Researcher: The target is a DUF6894 domain-containing protein from Methylobacteriaceae, possibly a single domain of it, and the binder is a nanobody.

Target sequence: MARYFFDVHDGSVHQFDDKGTEFDTLDEVREQAMRLLPDVARDQALHESGRNAYTVVVTDEDHHPVYSATLSLVGVWLIR

Starting nanobody: QLQLQESGPGLVKPSETLSLTCTVSGGSISGRSFAWGWIRQPPGKGLEWIGDIDHSGSTNYNPSLENRVTISVDTSKNQFSLKLSSVTAADTAVYYCARRLSIFRPSVSSFVRGQGTLVTVSS

The predicted pose of the binder on its target:
């Protein structure tokens, strides 16, 4: 069991979990990171550009990055 | 993109209730991802977390203020509010509305803050 810290970016907004969360395995860390991004994307307004990117970086207690995930949503108008 | 706009009176008399509203744009306060809260900074002092509320109406309050604080949400207007009763000069501060991920524990650094509004408690 070790403690990990999540740093979440949605373009212009940055949120960091300074308390951290303990996990038994790195697979649990990966699952938490992967599940977080769709929930955040669902709850935020989409950017008018049609380009949305959501990134999480997970670090350990020694400040070493151990996992990263990105969710991208890009829309393009096809009308003339 | 997220925008948090504080509104309310800038001057409040002692013993009265401080009341502020935060209007949220660029996101939905009814979504489960976030909790919405208030942070203040008295002049010359550090930031102090006041409390927050999530999509289910569950609140967390700073124990030092909890007997005077009410935080509520109005989903139809995408707004949340602060009421702080029985104010004194010690409650003079810049008040910020703020957002955190609901899975994080509340702390001053886990919030994204708005620009803030000064509220002065004075006769």

What is the site like?

Modeller: On the target, a helix presents Leu36 and Val40 beside acidic Asp39 and Asp43. A loop supplies Gln15 through Lys19, and a strand adds Phe6 and Val8. Numbering is sequential along each chain, with no antibody scheme. All structures and outcomes here are computed, not measured.

Researcher: The starting nanobody is our first reference. What comes of alanine in place of Ser33 in CDR1 and asparagine in place of Ser109 in CDR3?

Modeller: The pair outperforms it in silico and becomes the reference. Ala33 gives up serine's side-chain hydrogen bonds but nestles against the target's Asp39, Val40 and Asp43. Asn109 retains a hydrogen bond to target Asp18 and adds packing there. Either swap could be responsible.

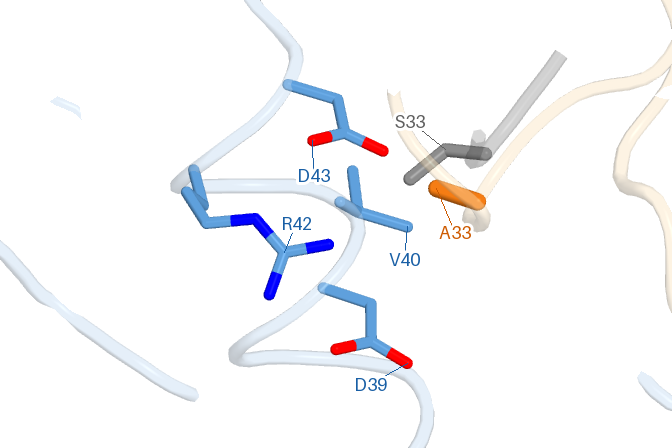
Alanine (orange) in place of Ser33 (gray), with target Asp39, Val40, Arg42 and Asp43 (blue). Each close-up shows one of several predicted models, with close polar atoms joined by dashes; the description keeps to bonds found in a majority of the models.

Researcher: And tyrosine in place of Phe34 in CDR1, with serine in place of Asn109?

Modeller: That underperforms in silico, so neither is kept. Phe34 touches target Val40, Asp43 and Gln44, whereas tyrosine touches only Asp43. Ser109 loses the packing against target Asp18, so both changes thin the interface.

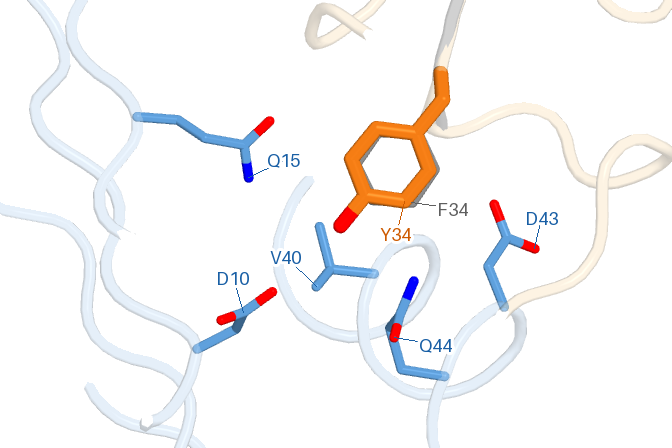
Tyrosine in place of Phe34, with target Val40, Asp43 and Gln44.

Researcher: What about histidine in place of Ser28 in CDR1 and tryptophan in place of Pro106 in CDR3?

Modeller: They underperform badly in silico, and no reliable complex is predicted. In the reference, Ser28 makes a backbone hydrogen bond to target Asp43, and Pro106 only grazes target Lys19. Those contacts don't explain the drop, though proline may help shape CDR3.

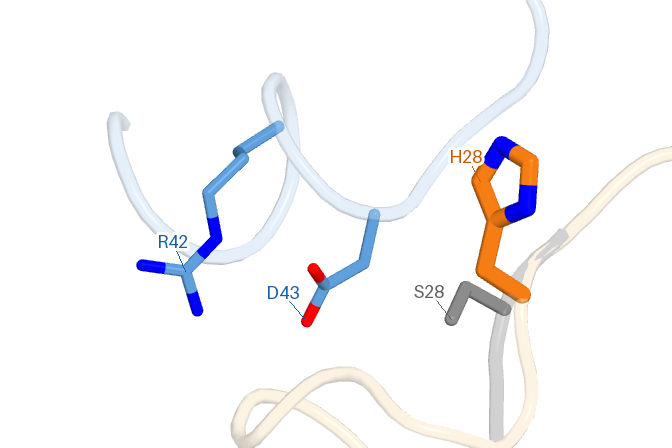
Histidine in place of Ser28, with target Arg42 and Asp43.

Researcher: The next round puts tryptophan in place of Ala33, and histidine in place of both Phe104 and Asn109 in CDR3.

Modeller: In silico it underperforms by a wide margin, leaving the binder's placement uncertain. Tryptophan may be too large where alanine meets the helix. The variant also gives up the phenyl ring lying against target Phe6, Gln15, Phe16 and Asp17, so the cause is ambiguous.

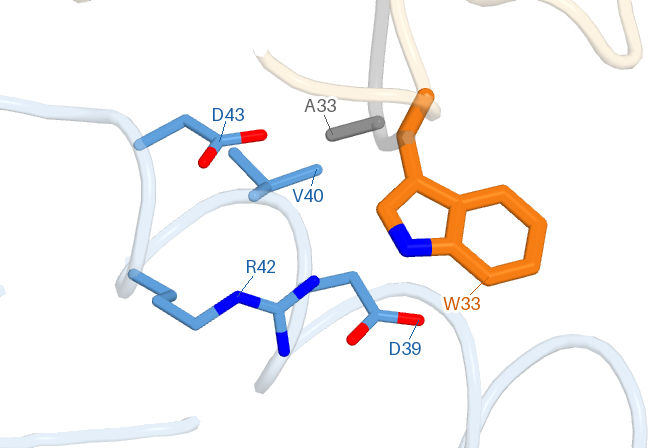
Tryptophan in place of Ala33, with target Asp39, Val40 and Asp43.

Researcher: How about tyrosine in place of Arg32 in CDR1 and methionine in place of Arg105 in CDR3?

Modeller: The reference outperforms this variant in silico. Tyr32 rests against target Arg42 and removes a like-charge pairing, but forfeits the salt bridge to target Asp39. Met105 removes another like-charge pairing, with target Arg3, yet scarcely reaches Lys19, which arginine packs against. The lost contacts may outweigh the relief from repulsion.

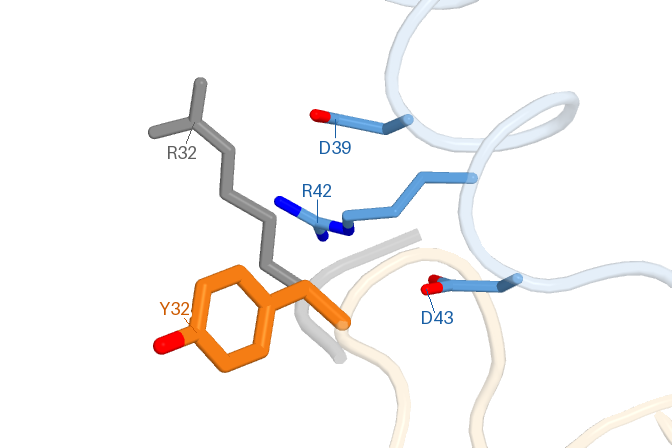
Tyrosine in place of Arg32, with target Asp39, Arg42 and Asp43.

Researcher: What happens with histidine in place of Phe34 and asparagine in place of Leu101 in CDR3?

Modeller: It underperforms in silico, and the binder sits differently. Both new side chains hydrogen-bond to target Asp39, abandoning Phe34's contacts with target Val40, Asp43 and Gln44 and Leu101's with target Val8 and Gln15. New polar bonds apparently fail to replace that packing.

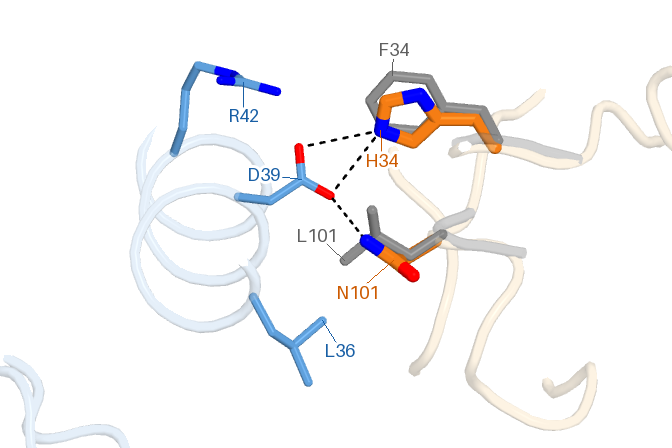
Histidine in place of Phe34 and asparagine in place of Leu101, with target Leu36, Asp39 and Arg42, the old binder laid onto the new pose.

Researcher: And histidine in place of Ala33, with tyrosine in place of Asn109?

Modeller: This underperforms heavily in silico, without a trustworthy structure. Rings replace compact side chains that sit against the target's helix and its Asp18, so crowding at either spot is plausible.

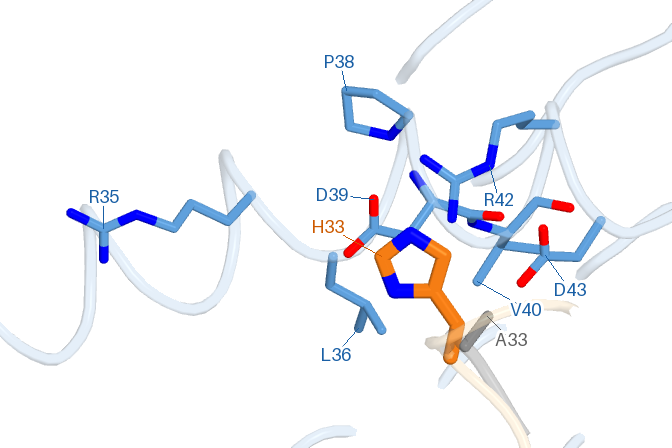
Histidine in place of Ala33, laid onto the earlier pose, with target Asp39, Val40 and Asp43.

Researcher: What of serine in place of Ala33 and isoleucine in place of Ser110 in CDR3?

Modeller: The pair greatly underperforms in silico and cannot be placed with confidence. The starting design accommodates Ser33, so suspicion falls on Ile110. Serine there just brushes target Phe16, and a branched hydrophobic group may not fit.

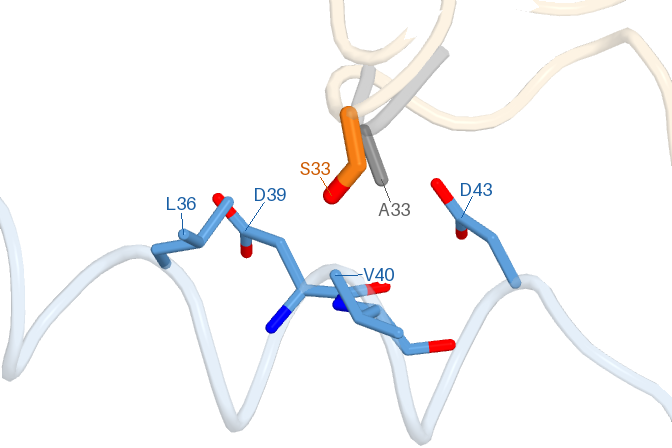
Serine in place of Ala33, laid onto the earlier pose, with target Leu36, Asp39, Val40 and Asp43.

Researcher: Within CDR3, how do threonine in place of Arg105 and leucine in place of Ser107 fare?

Modeller: They underperform severely in silico, with no dependable binding mode. Both original residues lean on target Lys19, and Ser107 hydrogen-bonds to target Asp18. Leucine's side chain cannot make that bond, which may contribute.

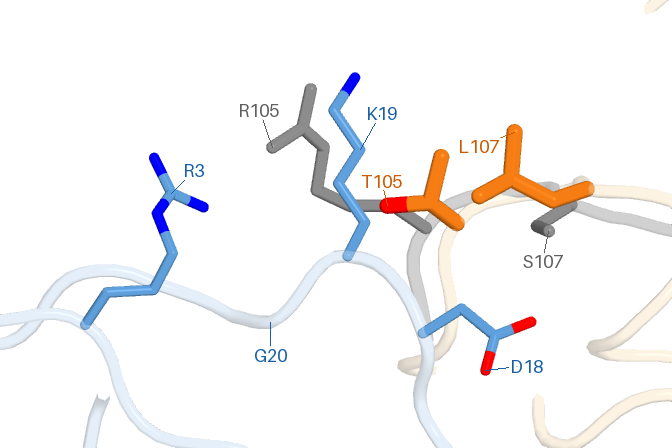
Threonine in place of Arg105 and leucine in place of Ser107, with target Arg3, Asp18 and Lys19.

Researcher: Next come tyrosine in place of Ser28, tryptophan in place of Ile103 in CDR3, and leucine in place of Asn109.

Modeller: Together they outperform the reference in silico, and all carry forward. Tyr28 keeps the backbone bond and adds packing against target Asp43, Gln44 and Ala45. Trp103 reaches target Phe6, Thr21 and Phe23 but leaves Leu36, which binder Leu101 now touches. Leu109 trades its hydrogen bond to target Asp18 for contact with Phe16. Broader packing may explain the gain, though no swap is isolated.

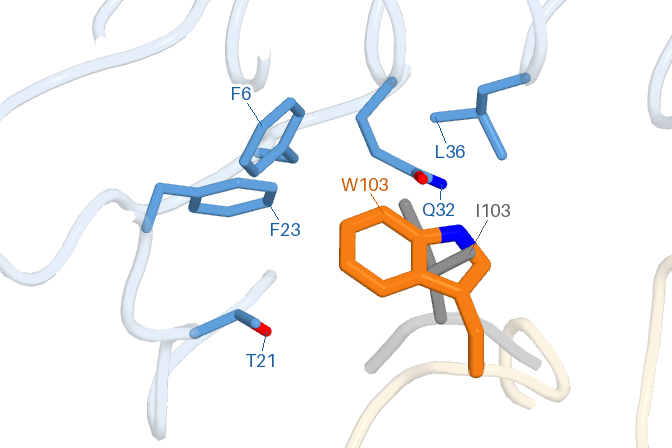
Tryptophan in place of Ile103, with target Phe6, Thr21, Phe23, Gln32 and Leu36.

Researcher: What about glutamate in place of Arg99 in CDR3 and tryptophan in place of Leu109?

Modeller: In silico that underperforms sharply, and the complex is unresolved. Arg99 hydrogen-bonds to target Gln15 and Gln44, and glutamate brings negative charge toward an already acidic site. Tryptophan may also overfill leucine's space beside target Phe16 and Asp18.

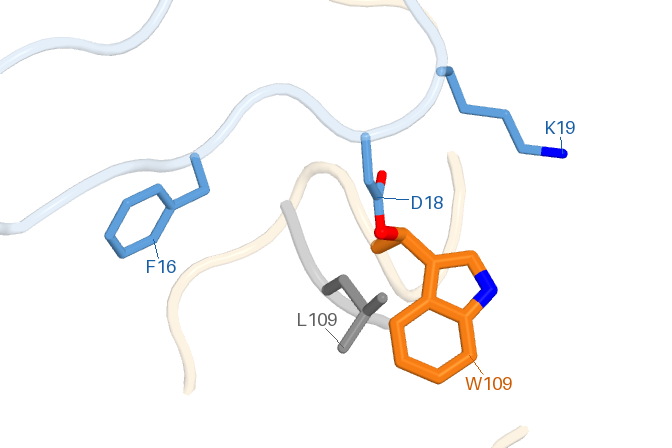
Tryptophan in place of Leu109, with target Phe16, Asp18 and Lys19.

Researcher: And isoleucine in place of Trp103, with lysine in place of Arg105?

Modeller: This outperforms in silico, giving a new reference. Ile103 again lies against target Gln32 and Leu36. Lys105, like arginine, touches target Lys19 and sits near Arg3. The contacts don't clearly explain the gain, but tryptophan's wider reach is evidently dispensable.

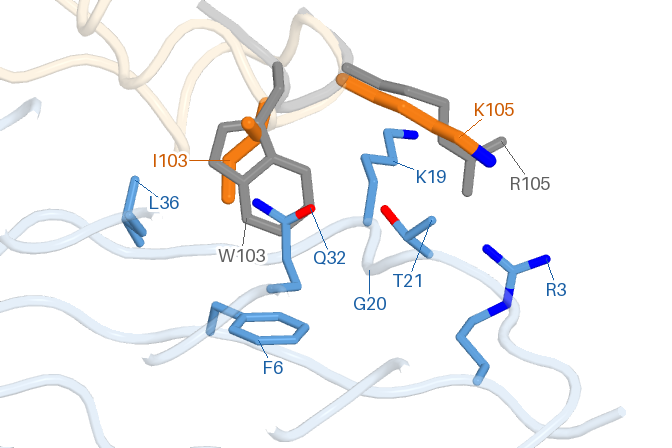
Isoleucine in place of Trp103 and lysine in place of Arg105, with target Arg3, Phe6, Lys19, Gln32 and Leu36.

Researcher: This round has alanine in place of Gly31 in CDR1, glutamate in place of Phe104, and asparagine in place of Ser110.

Modeller: It underperforms by a long way in silico, yielding no credible pose. Gly31 and Ser110 make only glancing contact in the reference. Glutamate would put a charge beside target Phe6 and acidic Asp17, a likely mismatch, although the other swaps could disturb their loops.

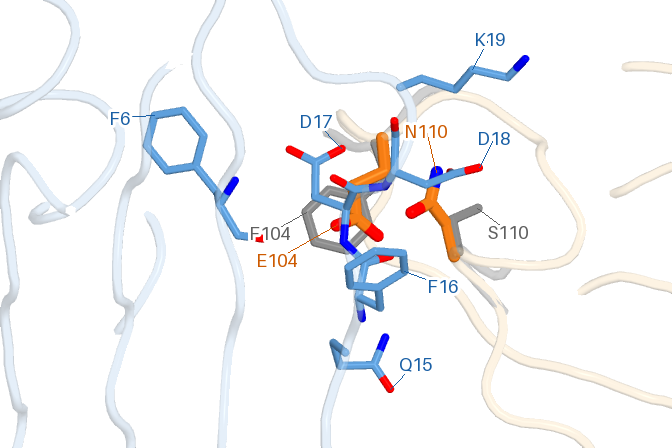
Glutamate in place of Phe104 and asparagine in place of Ser110, laid onto the earlier pose, with target Phe6, Phe16, Asp17 and Asp18.

Researcher: What follows from aspartate in place of Arg32, arginine in place of Ala33, and tryptophan in place of Leu101?

Modeller: The reference far outperforms them in silico, and their contacts cannot be reliably predicted. Aspartate cannot keep the salt bridge to target Asp39. The other swaps may crowd the spots where Ala33 meets the helix and Leu101 meets target Val8, Gln15 and Leu36.

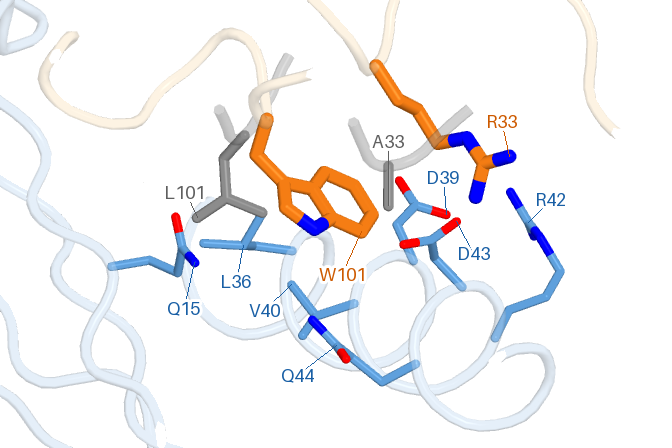
Tryptophan in place of Leu101 and arginine in place of Ala33, with target Gln15, Leu36, Asp39, Val40 and Asp43.

Researcher: How about glutamate in place of Arg32 and valine in place of Phe104?

Modeller: They roughly tie in silico, so the reference stays. Glu32 loses the salt bridge to target Asp39, but also the like-charge pairing with Arg42. Val104 retains only target Asp17, while binder Ile103 picks up target Phe6 and binder Arg99 gains a backbone hydrogen bond with target Gln15. These changes may offset one another.

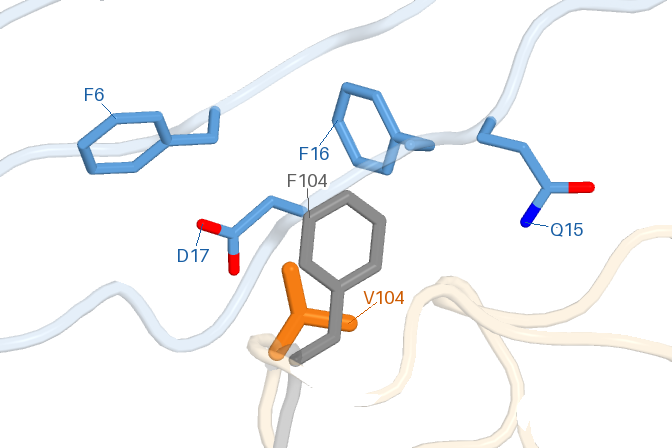
Valine in place of Phe104, with target Phe6, Gln15, Phe16 and Asp17.

Researcher: And glutamine in place of Arg99, with asparagine in place of Leu109?

Modeller: That pair outperforms the reference in silico and is kept. Gln99 holds the hydrogen bond to target Gln15 but releases Gln44. Asn109 preserves leucine's packing and restores the bond to target Asp18. Nearby, binder Ser107 now packs against Asp18, and binder Ser110 bonds to the backbone of target Phe16 and Asp18. This polar network may account for the gain, though Gln99 could contribute.

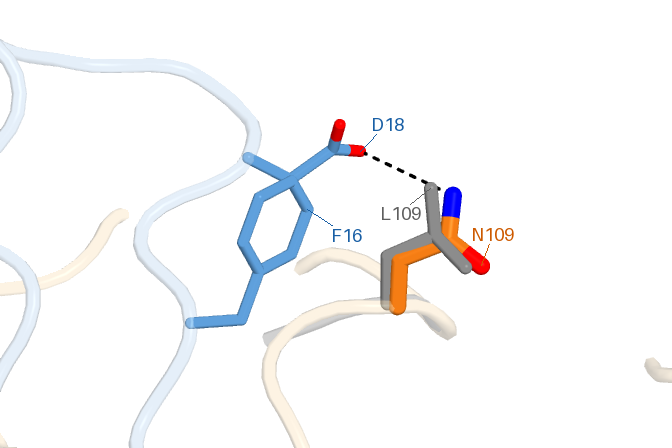
Asparagine in place of Leu109, with target Phe16 and Asp18.

Researcher: Which design ranks highest overall?

Modeller: That last one, which far outperforms the start in silico and has a confidently predicted interface. It differs from the start by Tyr28, Ala33, Gln99, Lys105 and Asn109.

Final nanobody: QLQLQESGPGLVKPSETLSLTCTVSGGYISGRAFAWGWIRQPPGKGLEWIGDIDHSGSTNYNPSLENRVTISVDTSKNQFSLKLSSVTAADTAVYYCAQRLSIFKPSVNSFVRGQGTLVTVSS

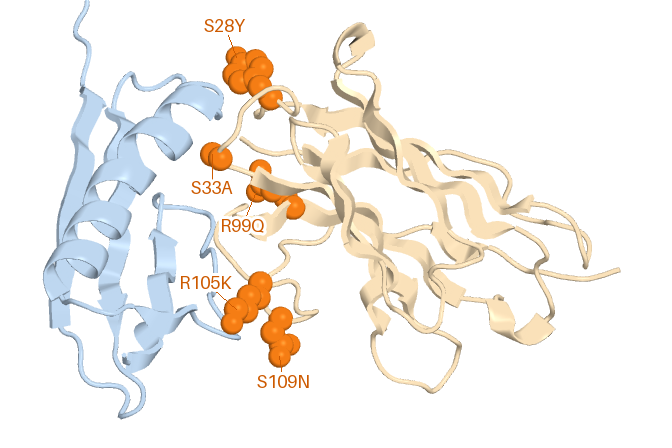
The final complex, with the target pale blue, the binder pale orange, and side chains that differ from the start as orange spheres.

Researcher: So what does this target want from a binder?

Modeller: The predictions favor a CDR1 fitted closely to the helix end. Binder Gly26 and Tyr28 make backbone bonds to target Ala45 and Asp43, while aromatic Tyr28 and Phe34 and small Ala33 supply packing.

In CDR3, they favor hydrophobic Leu101, Ile103 and Phe104 over the target's Phe6, Val8 and Leu36. Neutral polar side chains suit the target's loop: binder Gln99 bonds to Gln15, and binder Ser107, Asn109 and Ser110 gather around Asp18. A long, basic side chain at binder position 105 lies along target Lys19. The binder's Arg32 salt bridge and Phe104 ring appear negotiable, at least when replaced together.

Since the swaps come in groups, the warnings are inferences. The predictions argue against bulk at binder positions 33 and 110, rings at 109, negative charge at 99 or 104, and trading the packing at 34 and 101 for polar contacts.